# Reshaping a minibinder against a Polaromonas tetratricopeptide repeat protein

The binder covers a largely helical surface on a tetratricopeptide repeat-containing protein from Polaromonas sp. YR568: a strip of methionine and leucine, bordered by charged side chains and tyrosines.

Target sequence: MAPGDFYMLGSLQAEMKKIEPAIHSLEHEIQLSLTLSESYYLCSSAIILASLLIEAGDIPEAKKILKLVDPGEGGFIPHVGYKTKVELLARVEEKLKK

Starting 86-residue binder: MSRQEELLRELIRRGLSLEDALLEAAERVGDDSEELEELVLAFLRLAREMRRAGRGAREAYDFRKLAHRASHRFIRVVRRARRRRR

Backbone model:
Amino acid sequence: MAPGDFYMLGSLQAEMKKIEPAIHSLEHEIQLSLTLSESYYLCSSAIILASLLIEAGDIPEAKKILKLVDPGEGGFIPHVGYKTKVELLARVEEKLKK
Amino acid sequence: MSRQEELLRELIRRGLSLEDALLEAAERVGDDSEELEELVLAFLRLAREMRRAGRGAREAYDFRKLAHRASHRFIRVVRRARRRRR
């Protein structure tokens, strides 16, 4: 297993709208990144994973994942486009209303 | 060996880089999610094999960059194939 493997699989699964598999793959990538102290895929994976969690309604976990993203960072999300941490946090607040 | 791995190896024998072989294979697979997942797994297996055969990190094959770049280009190919199916 190497960094980036689960990012690639998770990105494809999200593009194919296989949401639960995509979440599992991206969680794997993040755990691998943290275990190896590798940050190259951490932001990209966290951005996609947070977006999937927000839309699934798992707001506490989405907020936890977004803490892994540095201020001002962002990434490409399948079917959504480029989003920053700030934009995803705004979406979190949107979901928390009501 | 899987059908997708055989395809990738054939394209590489014809002179394509692993990344270009992935993109060509993706065009041929089209909008078949199971076949696309098999293609990704085959690509990753071959990438690991080539890394081991390619003399480790010194060989200018930064596999982190390869997988990241390949993912972006691959997703664009998949998206185009899905649009053509509509």

The binder's third and fourth helices lie over target Met8, Leu12 and Met16. Around them, the binder forms salt bridges to target Asp5, Glu15, Lys18 and Glu38, and leans on target Tyr7, Tyr40 and Tyr41. All structures here are models, and all outcomes are predictions drawn from them, not measurements. Each step modifies the baseline, the best design so far.

## 1. Arginine 51 to alanine, serine 71 to threonine

Incorporating these substitutions is predicted to boost affinity greatly, and both carry forward. Ser71 only grazes target Tyr7 and Met8, whereas threonine, with its extra methyl, packs against both. Position 51 has no steady target contact before or after, so threonine is the more obvious explanation, although the two are not separated.

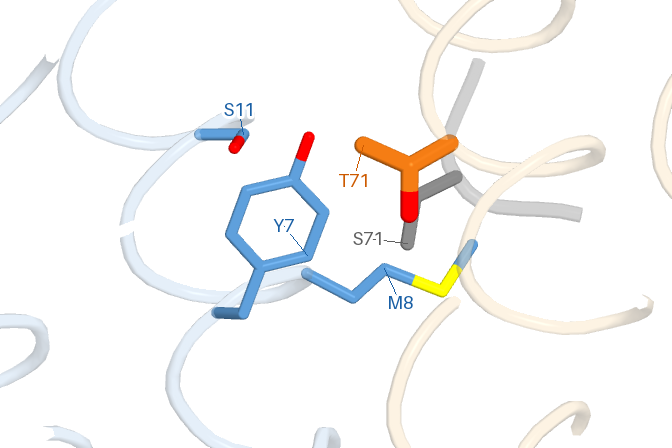
Serine 71 to threonine, old side chain gray and new orange, with target Tyr7, Met8 and Ser11 in blue. Dashes in these pictures mark polar contacts in a single prediction; the text follows the consensus of the predictions, so the two can differ.

## 2. Alanine 67 to valine, histidine 68 to glycine, arginine 82 to tyrosine

Carrying these three, the binder is expected to bind better, and it becomes the baseline. Val67 rests on target Met8 and Tyr41, which alanine hardly reaches. Gly68 gives up histidine's packing against the target tyrosines but makes a backbone hydrogen bond to Tyr41, while Tyr82, like arginine, lies on target Met16. The added nonpolar contact may outweigh the lost ring.

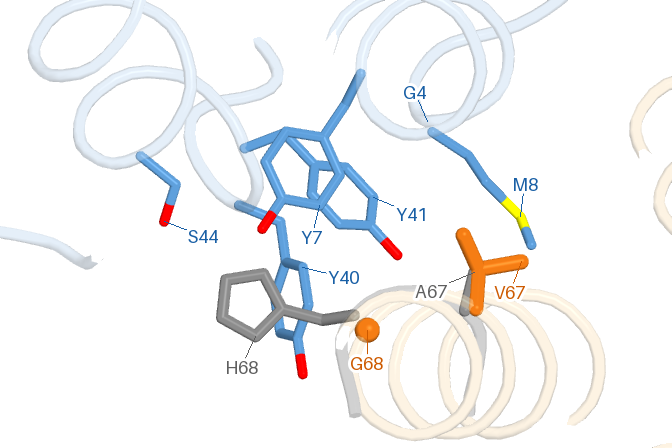
Histidine 68 to glycine and alanine 67 to valine, near target Tyr7, Met8, Tyr40 and Tyr41.

## 3. Phenylalanine 43 to histidine, leucine 44 to isoleucine, phenylalanine 74 to leucine

This set falls far below the baseline in predicted binding and is dropped. All three original side chains touch target Met8. The variant cannot be placed reliably, but a polar ring, shifted branching and a smaller side chain could together loosen the enclosure around that methionine.

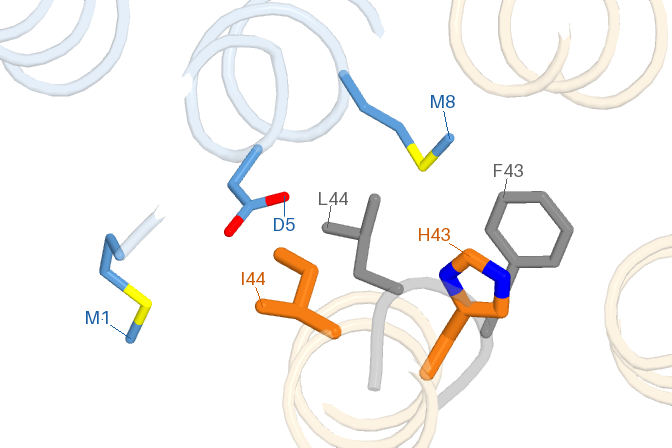
Leucine 44 to isoleucine and phenylalanine 43 to histidine, beside target Met1, Asp5 and Met8.

## 4. Serine 33 to aspartate, phenylalanine 43 to valine

Introducing this pair is predicted to reduce affinity sharply, so neither stays. In the baseline, Ser33 meets target Met16 and Phe43 meets target Met8. With no dependable model of the new complex, I can only suspect the charge beside one methionine or the lost aromatic cover over the other.

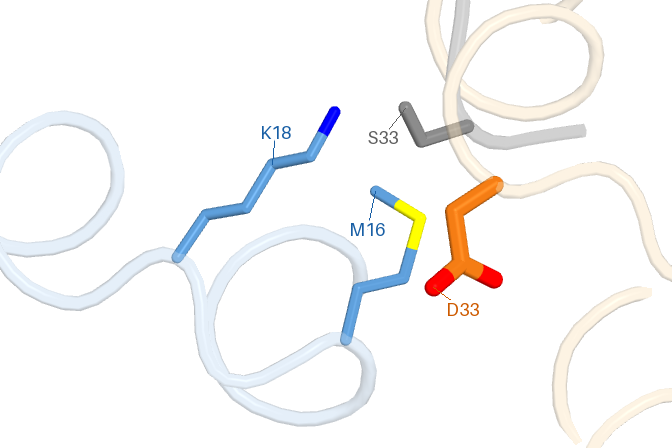
Serine 33 to aspartate, beside target Met16 and Lys18.

## 5. Glutamate 37 to valine, valine 40 to phenylalanine, arginine 64 to lysine

With these substitutions, the binder is expected to bind far worse, and the baseline stands. The variant's placement is uncertain. Valine cannot reproduce Glu37's hydrogen bond to target Gln13 or salt bridge to target Lys18, and Phe40 may crowd target Met8 and Leu9. Lys64 keeps the charge but lacks arginine's flat guanidinium group.

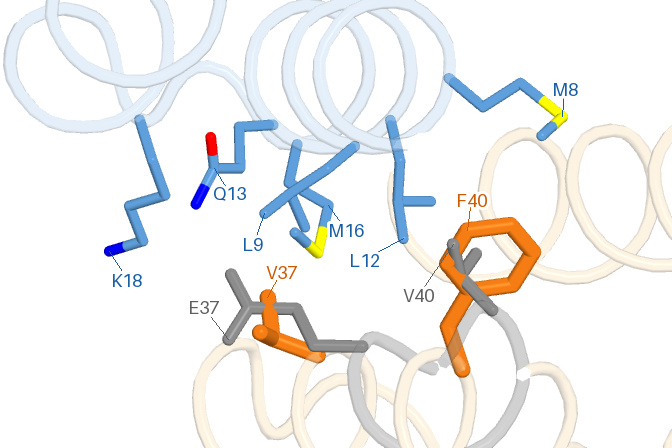
Glutamate 37 to valine and valine 40 to phenylalanine, facing target Met8, Leu9, Gln13 and Lys18.

## 6. Valine 40 to isoleucine, arginine 64 to tryptophan, isoleucine 75 to tyrosine

This combination is predicted to underperform the baseline badly and is discarded. No convincing complex emerges. Val40 and Ile75 already sit against the target helix, so larger replacements may not fit, and tryptophan cannot supply Arg64's salt bridge to target Glu38.

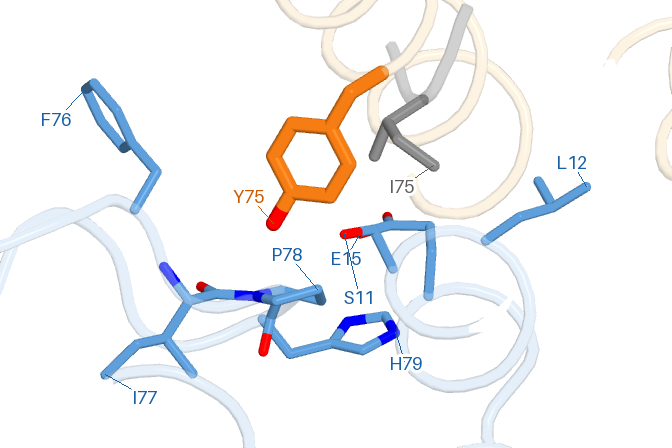
Isoleucine 75 to tyrosine, among target Ser11, Leu12, Glu15 and Phe76.

## 7. Leucine 22 to glutamine, glutamate 37 to leucine, arginine 79 to methionine

Making these changes lowers computed affinity steeply, and none is kept. Glu37 and Arg79 pair with target Lys18 and Glu15 respectively, and both replacements are neutral. Leu22, on the binder's second helix, scarcely reaches the target and might matter more to the fold. Without a trustworthy pose, these explanations remain guesses.

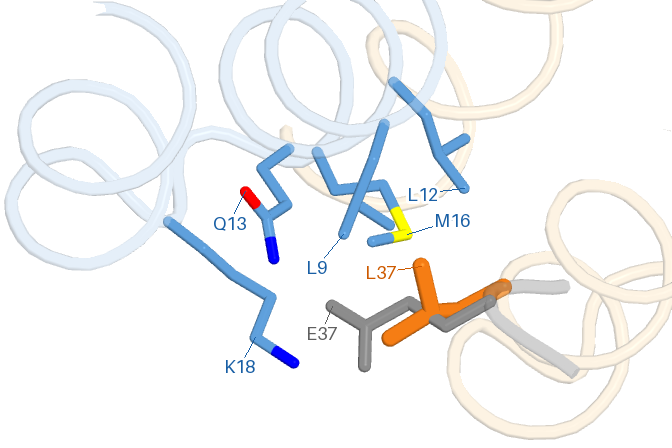
Glutamate 37 to leucine, laid onto the earlier design's pose, near target Gln13, Met16 and Lys18.

## 8. Phenylalanine 43 to valine, arginine 79 to lysine

Bearing this pair, the binder is predicted to bind far worse, so the baseline holds. The docking is unresolved, but lysine could in principle still pair with target Glu15. Suspicion falls more on removing Phe43 from target Met8, a feature shared with steps 3 and 4.

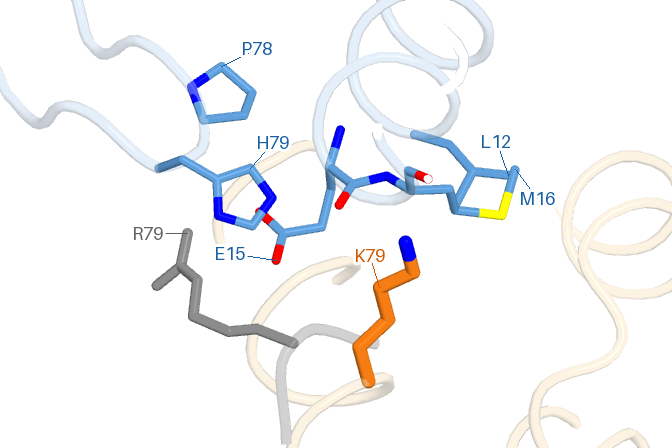
Arginine 79 to lysine, laid onto the earlier design's pose, near target Glu15, Pro78 and His79.

## 9. Isoleucine 75 to threonine, valine 78 to glutamate

This set trails the baseline by a wide margin in modelled binding and is dropped. Both original residues lie against target Leu12 and Glu15. The variant has no reliable pose, but polar replacements would plausibly cover the leucine poorly, and Glu78 could repel target Glu15.

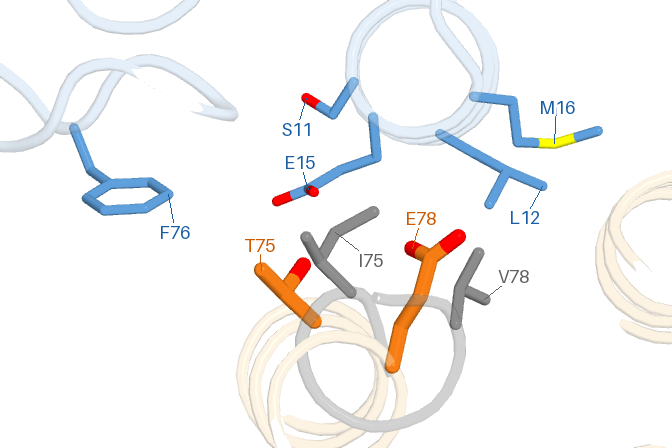
Isoleucine 75 to threonine and valine 78 to glutamate, over target Ser11, Leu12 and Glu15.

## 10. Leucine 36 to methionine, arginine 48 to glutamine

Incorporating these two leaves predicted affinity about the same, and the baseline is retained. Met36 covers target Leu12 and Met16 as leucine does. Gln48 loses the salt bridge to target Asp5, suggesting that the bridge is dispensable or offset by new packing, such as binder Val40 against target Leu12.

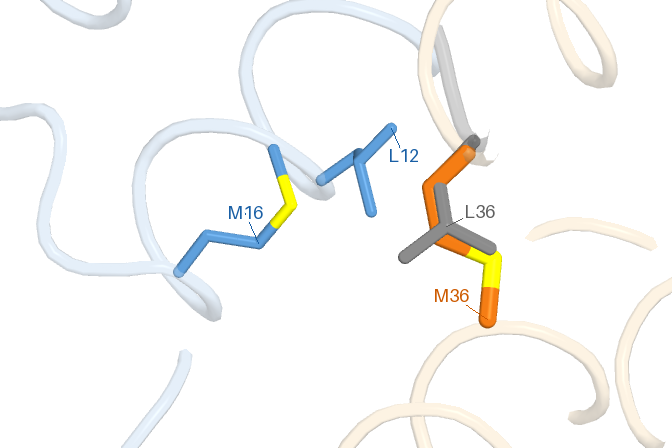
Leucine 36 to methionine, against target Leu12 and Met16.

## 11. Glutamate 37 to tyrosine, arginine 48 to histidine

Carrying these substitutions, the binder is expected to bind much worse, and both are discarded. His48 still reaches target Asp5, now through a hydrogen bond and packing. Tyr37 keeps target Leu9 but loses Gln13, Met16 and Lys18, and neighbouring binder Leu36 comes away from target Leu12 and Met16. Position 37 therefore seems the likelier cause.

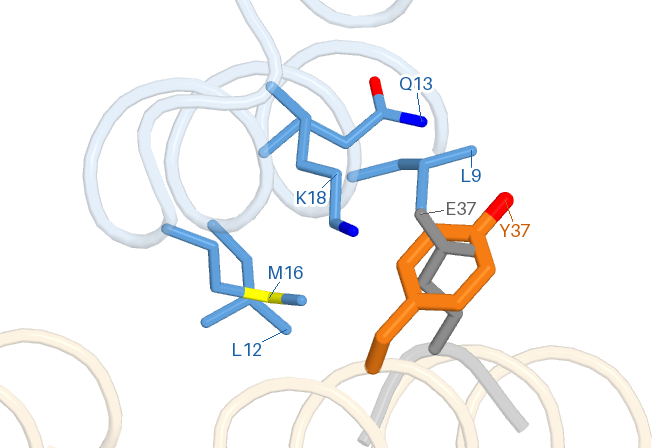
Glutamate 37 to tyrosine, near target Leu9, Gln13, Met16 and Lys18.

## 12. Leucine 36 to isoleucine, tyrosine 82 to arginine

This pair outperforms the baseline in predicted binding and is carried forward. Ile36 keeps target Leu12 and Met16 covered, while binder Val40 and Leu41 gain packing on target Leu12 and Leu9 respectively. The restored Arg82 engages target Glu15 through a salt bridge and a hydrogen bond to its backbone. Either the repacking or this polar anchor could explain the gain.

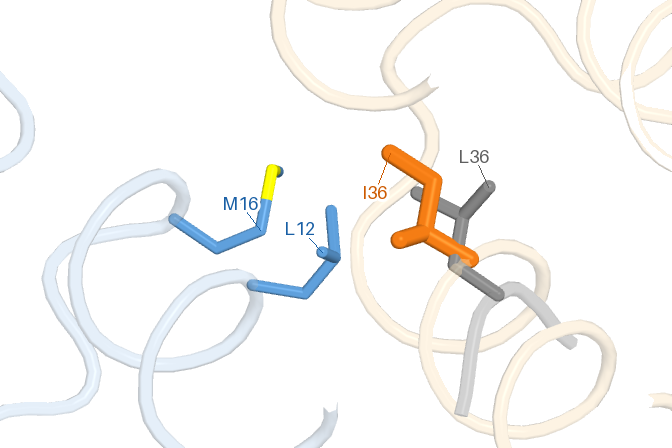
Leucine 36 to isoleucine, against target Leu12 and Met16.

## 13. Arginine 64 to asparagine, lysine 65 to glutamate

Introducing these changes is predicted to reduce affinity, so neither stays. Asn64 preserves contact with target Tyr40 and Tyr41 but loses the salt bridge to target Glu38. Glu65 gains a hydrogen bond to Tyr40, yet making this stretch more negative probably suits the nearby target glutamate poorly.

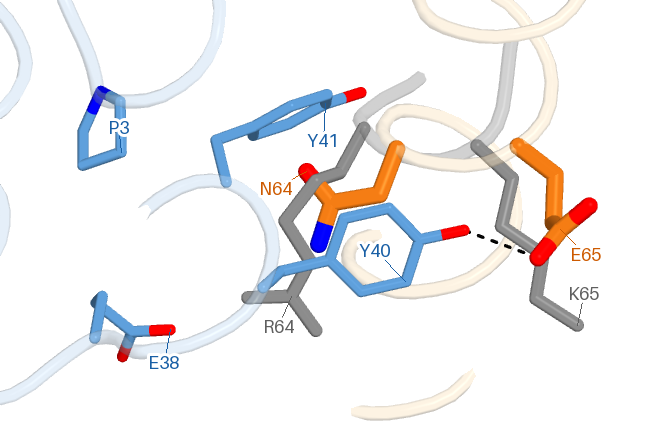
Arginine 64 to asparagine and lysine 65 to glutamate, beside target Glu38, Tyr40 and Tyr41.

## 14. Isoleucine 36 to leucine, isoleucine 75 to valine

With this pair, the binder is expected to bind worse, and the baseline stands. Leu36 touches the same target residues as isoleucine, but the shorter Val75 no longer reaches target Leu12, and binder Arg82 loses its salt bridge to target Glu15. Either substitution could contribute, since the first undoes part of step 12.

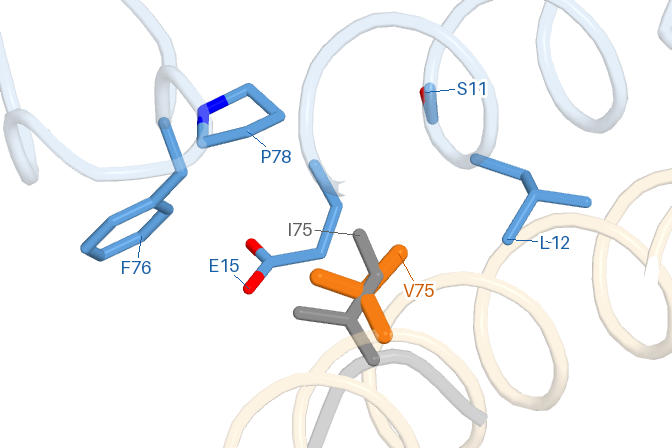
Isoleucine 75 to valine, over target Ser11, Leu12 and Glu15.

## 15. Arginine 64 to asparagine, isoleucine 75 to valine, arginine 82 to lysine

This set underperforms the baseline in computed binding and is dropped. Lys82 keeps both interactions with target Glu15 and adds a hydrogen bond to target His79, and here Val75 does reach target Leu12. The lost bridge from position 64 to target Glu38 is a plausible cost, as is valine's smaller volume.

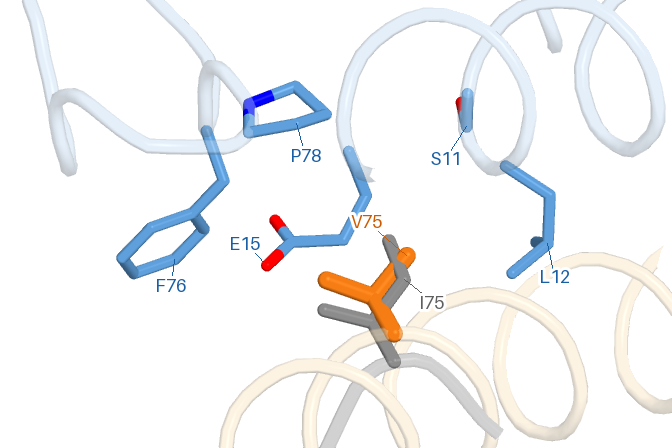
Isoleucine 75 to valine, with target Ser11, Leu12, Glu15 and Phe76.

## 16. Leucine 44 to methionine, arginine 82 to phenylalanine

Making these substitutions leaves predicted affinity essentially level, so the baseline remains. Met44 keeps target Asp5 and Met8 and also reaches Gly4. Phe82 trades the polar bonds to target Glu15 for packing on target Met16, suggesting that this position has more than one useful arrangement.

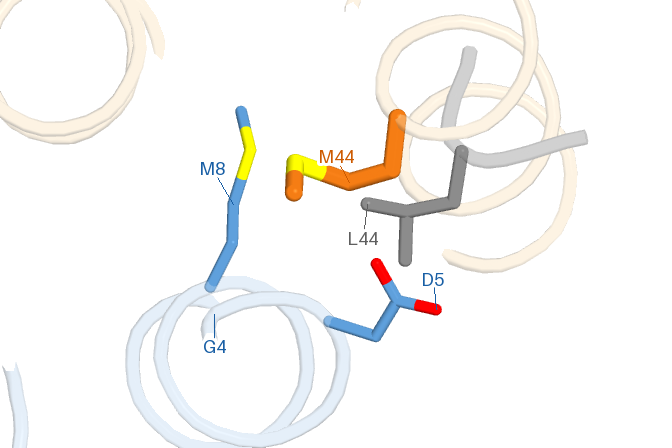
Leucine 44 to methionine, beside target Gly4, Asp5 and Met8.

## 17. Arginine 64 to tyrosine, histidine 72 to methionine

Bearing these two, the binder is predicted to bind far worse, and neither is kept. In the baseline, His72 hydrogen-bonds to target Tyr7 and touches target Phe76. The new complex is poorly defined, but it would presumably forfeit both that hydrogen bond and Arg64's pairing with target Glu38.

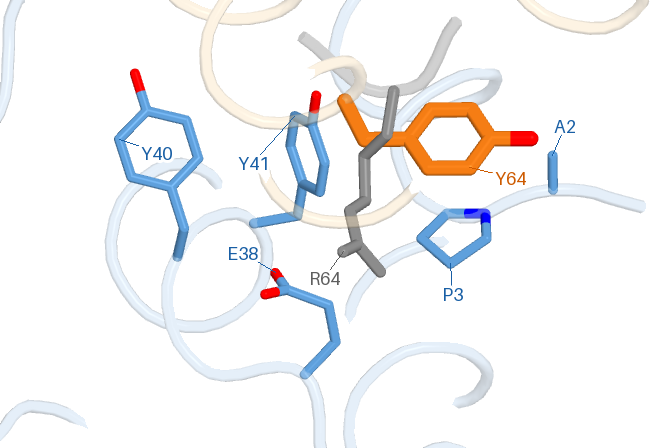
Arginine 64 to tyrosine, near target Glu38, Tyr40 and Tyr41.

## 18. Serine 33 to valine, arginine 48 to serine

This pair falls far short of the baseline in predicted binding and is discarded. There is no secure pose to interpret. Because step 10 tolerates losing Arg48's bridge to target Asp5, I lean toward branched Val33 fitting poorly beside target Met16, although Ser48 may also weaken its helix.

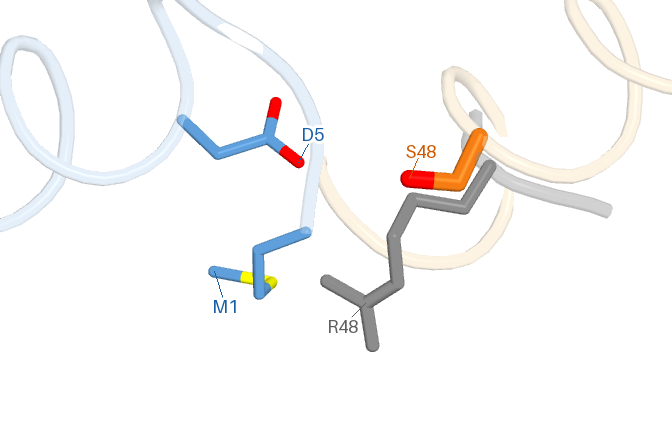
Arginine 48 to serine, beside target Met1 and Asp5.

## 19. Leucine 44 to alanine, arginine 64 to leucine, isoleucine 75 to asparagine

Incorporating these three is expected to reduce affinity severely, and the baseline holds. The binding geometry is uncertain, but the changes probably weaken separate sites together: Ala44 offers less surface to target Met8, Leu64 no charge to target Glu38, and Asn75 a polar amide to target Leu12.

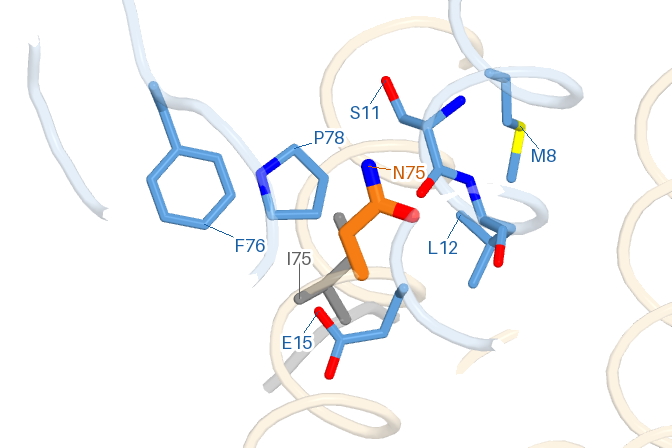
Isoleucine 75 to asparagine, laid onto the earlier design's pose, near target Ser11, Leu12 and Glu15.

## What this target wants from a binder

The best design comes from step 12 and is predicted to bind far better than the start, with a confidently modelled interface. It carries Ile36, Ala51, Val67, Gly68 and Thr71, with position 82 back to arginine.

Final sequence: MSRQEELLRELIRRGLSLEDALLEAAERVGDDSEEIEELVLAFLRLAREMARAGRGAREAYDFRKLVGRATHRFIRVVRRARRRRR

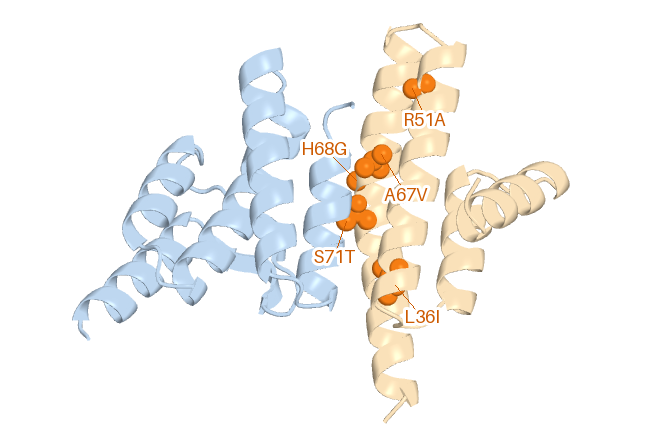
The final complex, target pale blue and binder pale orange, with side chains that differ from the start as orange spheres.

The predictions favor close nonpolar cover of the target's central strip: binder Val40, Phe43, Leu44, Val67 and the Thr71 methyl around target Met8, and binder Ile36, Phe74 and Ile75 over target Leu12, with Ile36 also reaching Met16. At the rim, they favor complementary polar groups: binder Glu37 for target Gln13 and Lys18, Arg64 for target Glu38 and the adjacent tyrosines, and probably His72 for target Tyr7.

Binder position 82 appears to accept arginine or an aromatic ring, and methionine at 36 or 44 and glutamine at 48 look tolerable. The predictions disfavor designs that replace Phe43 or the small Ser33, shrink or enlarge Ile75, put polar groups over target Leu12, or remove the charge at 37 or 64. Since every step combines substitutions, these preferences for individual positions remain inferences.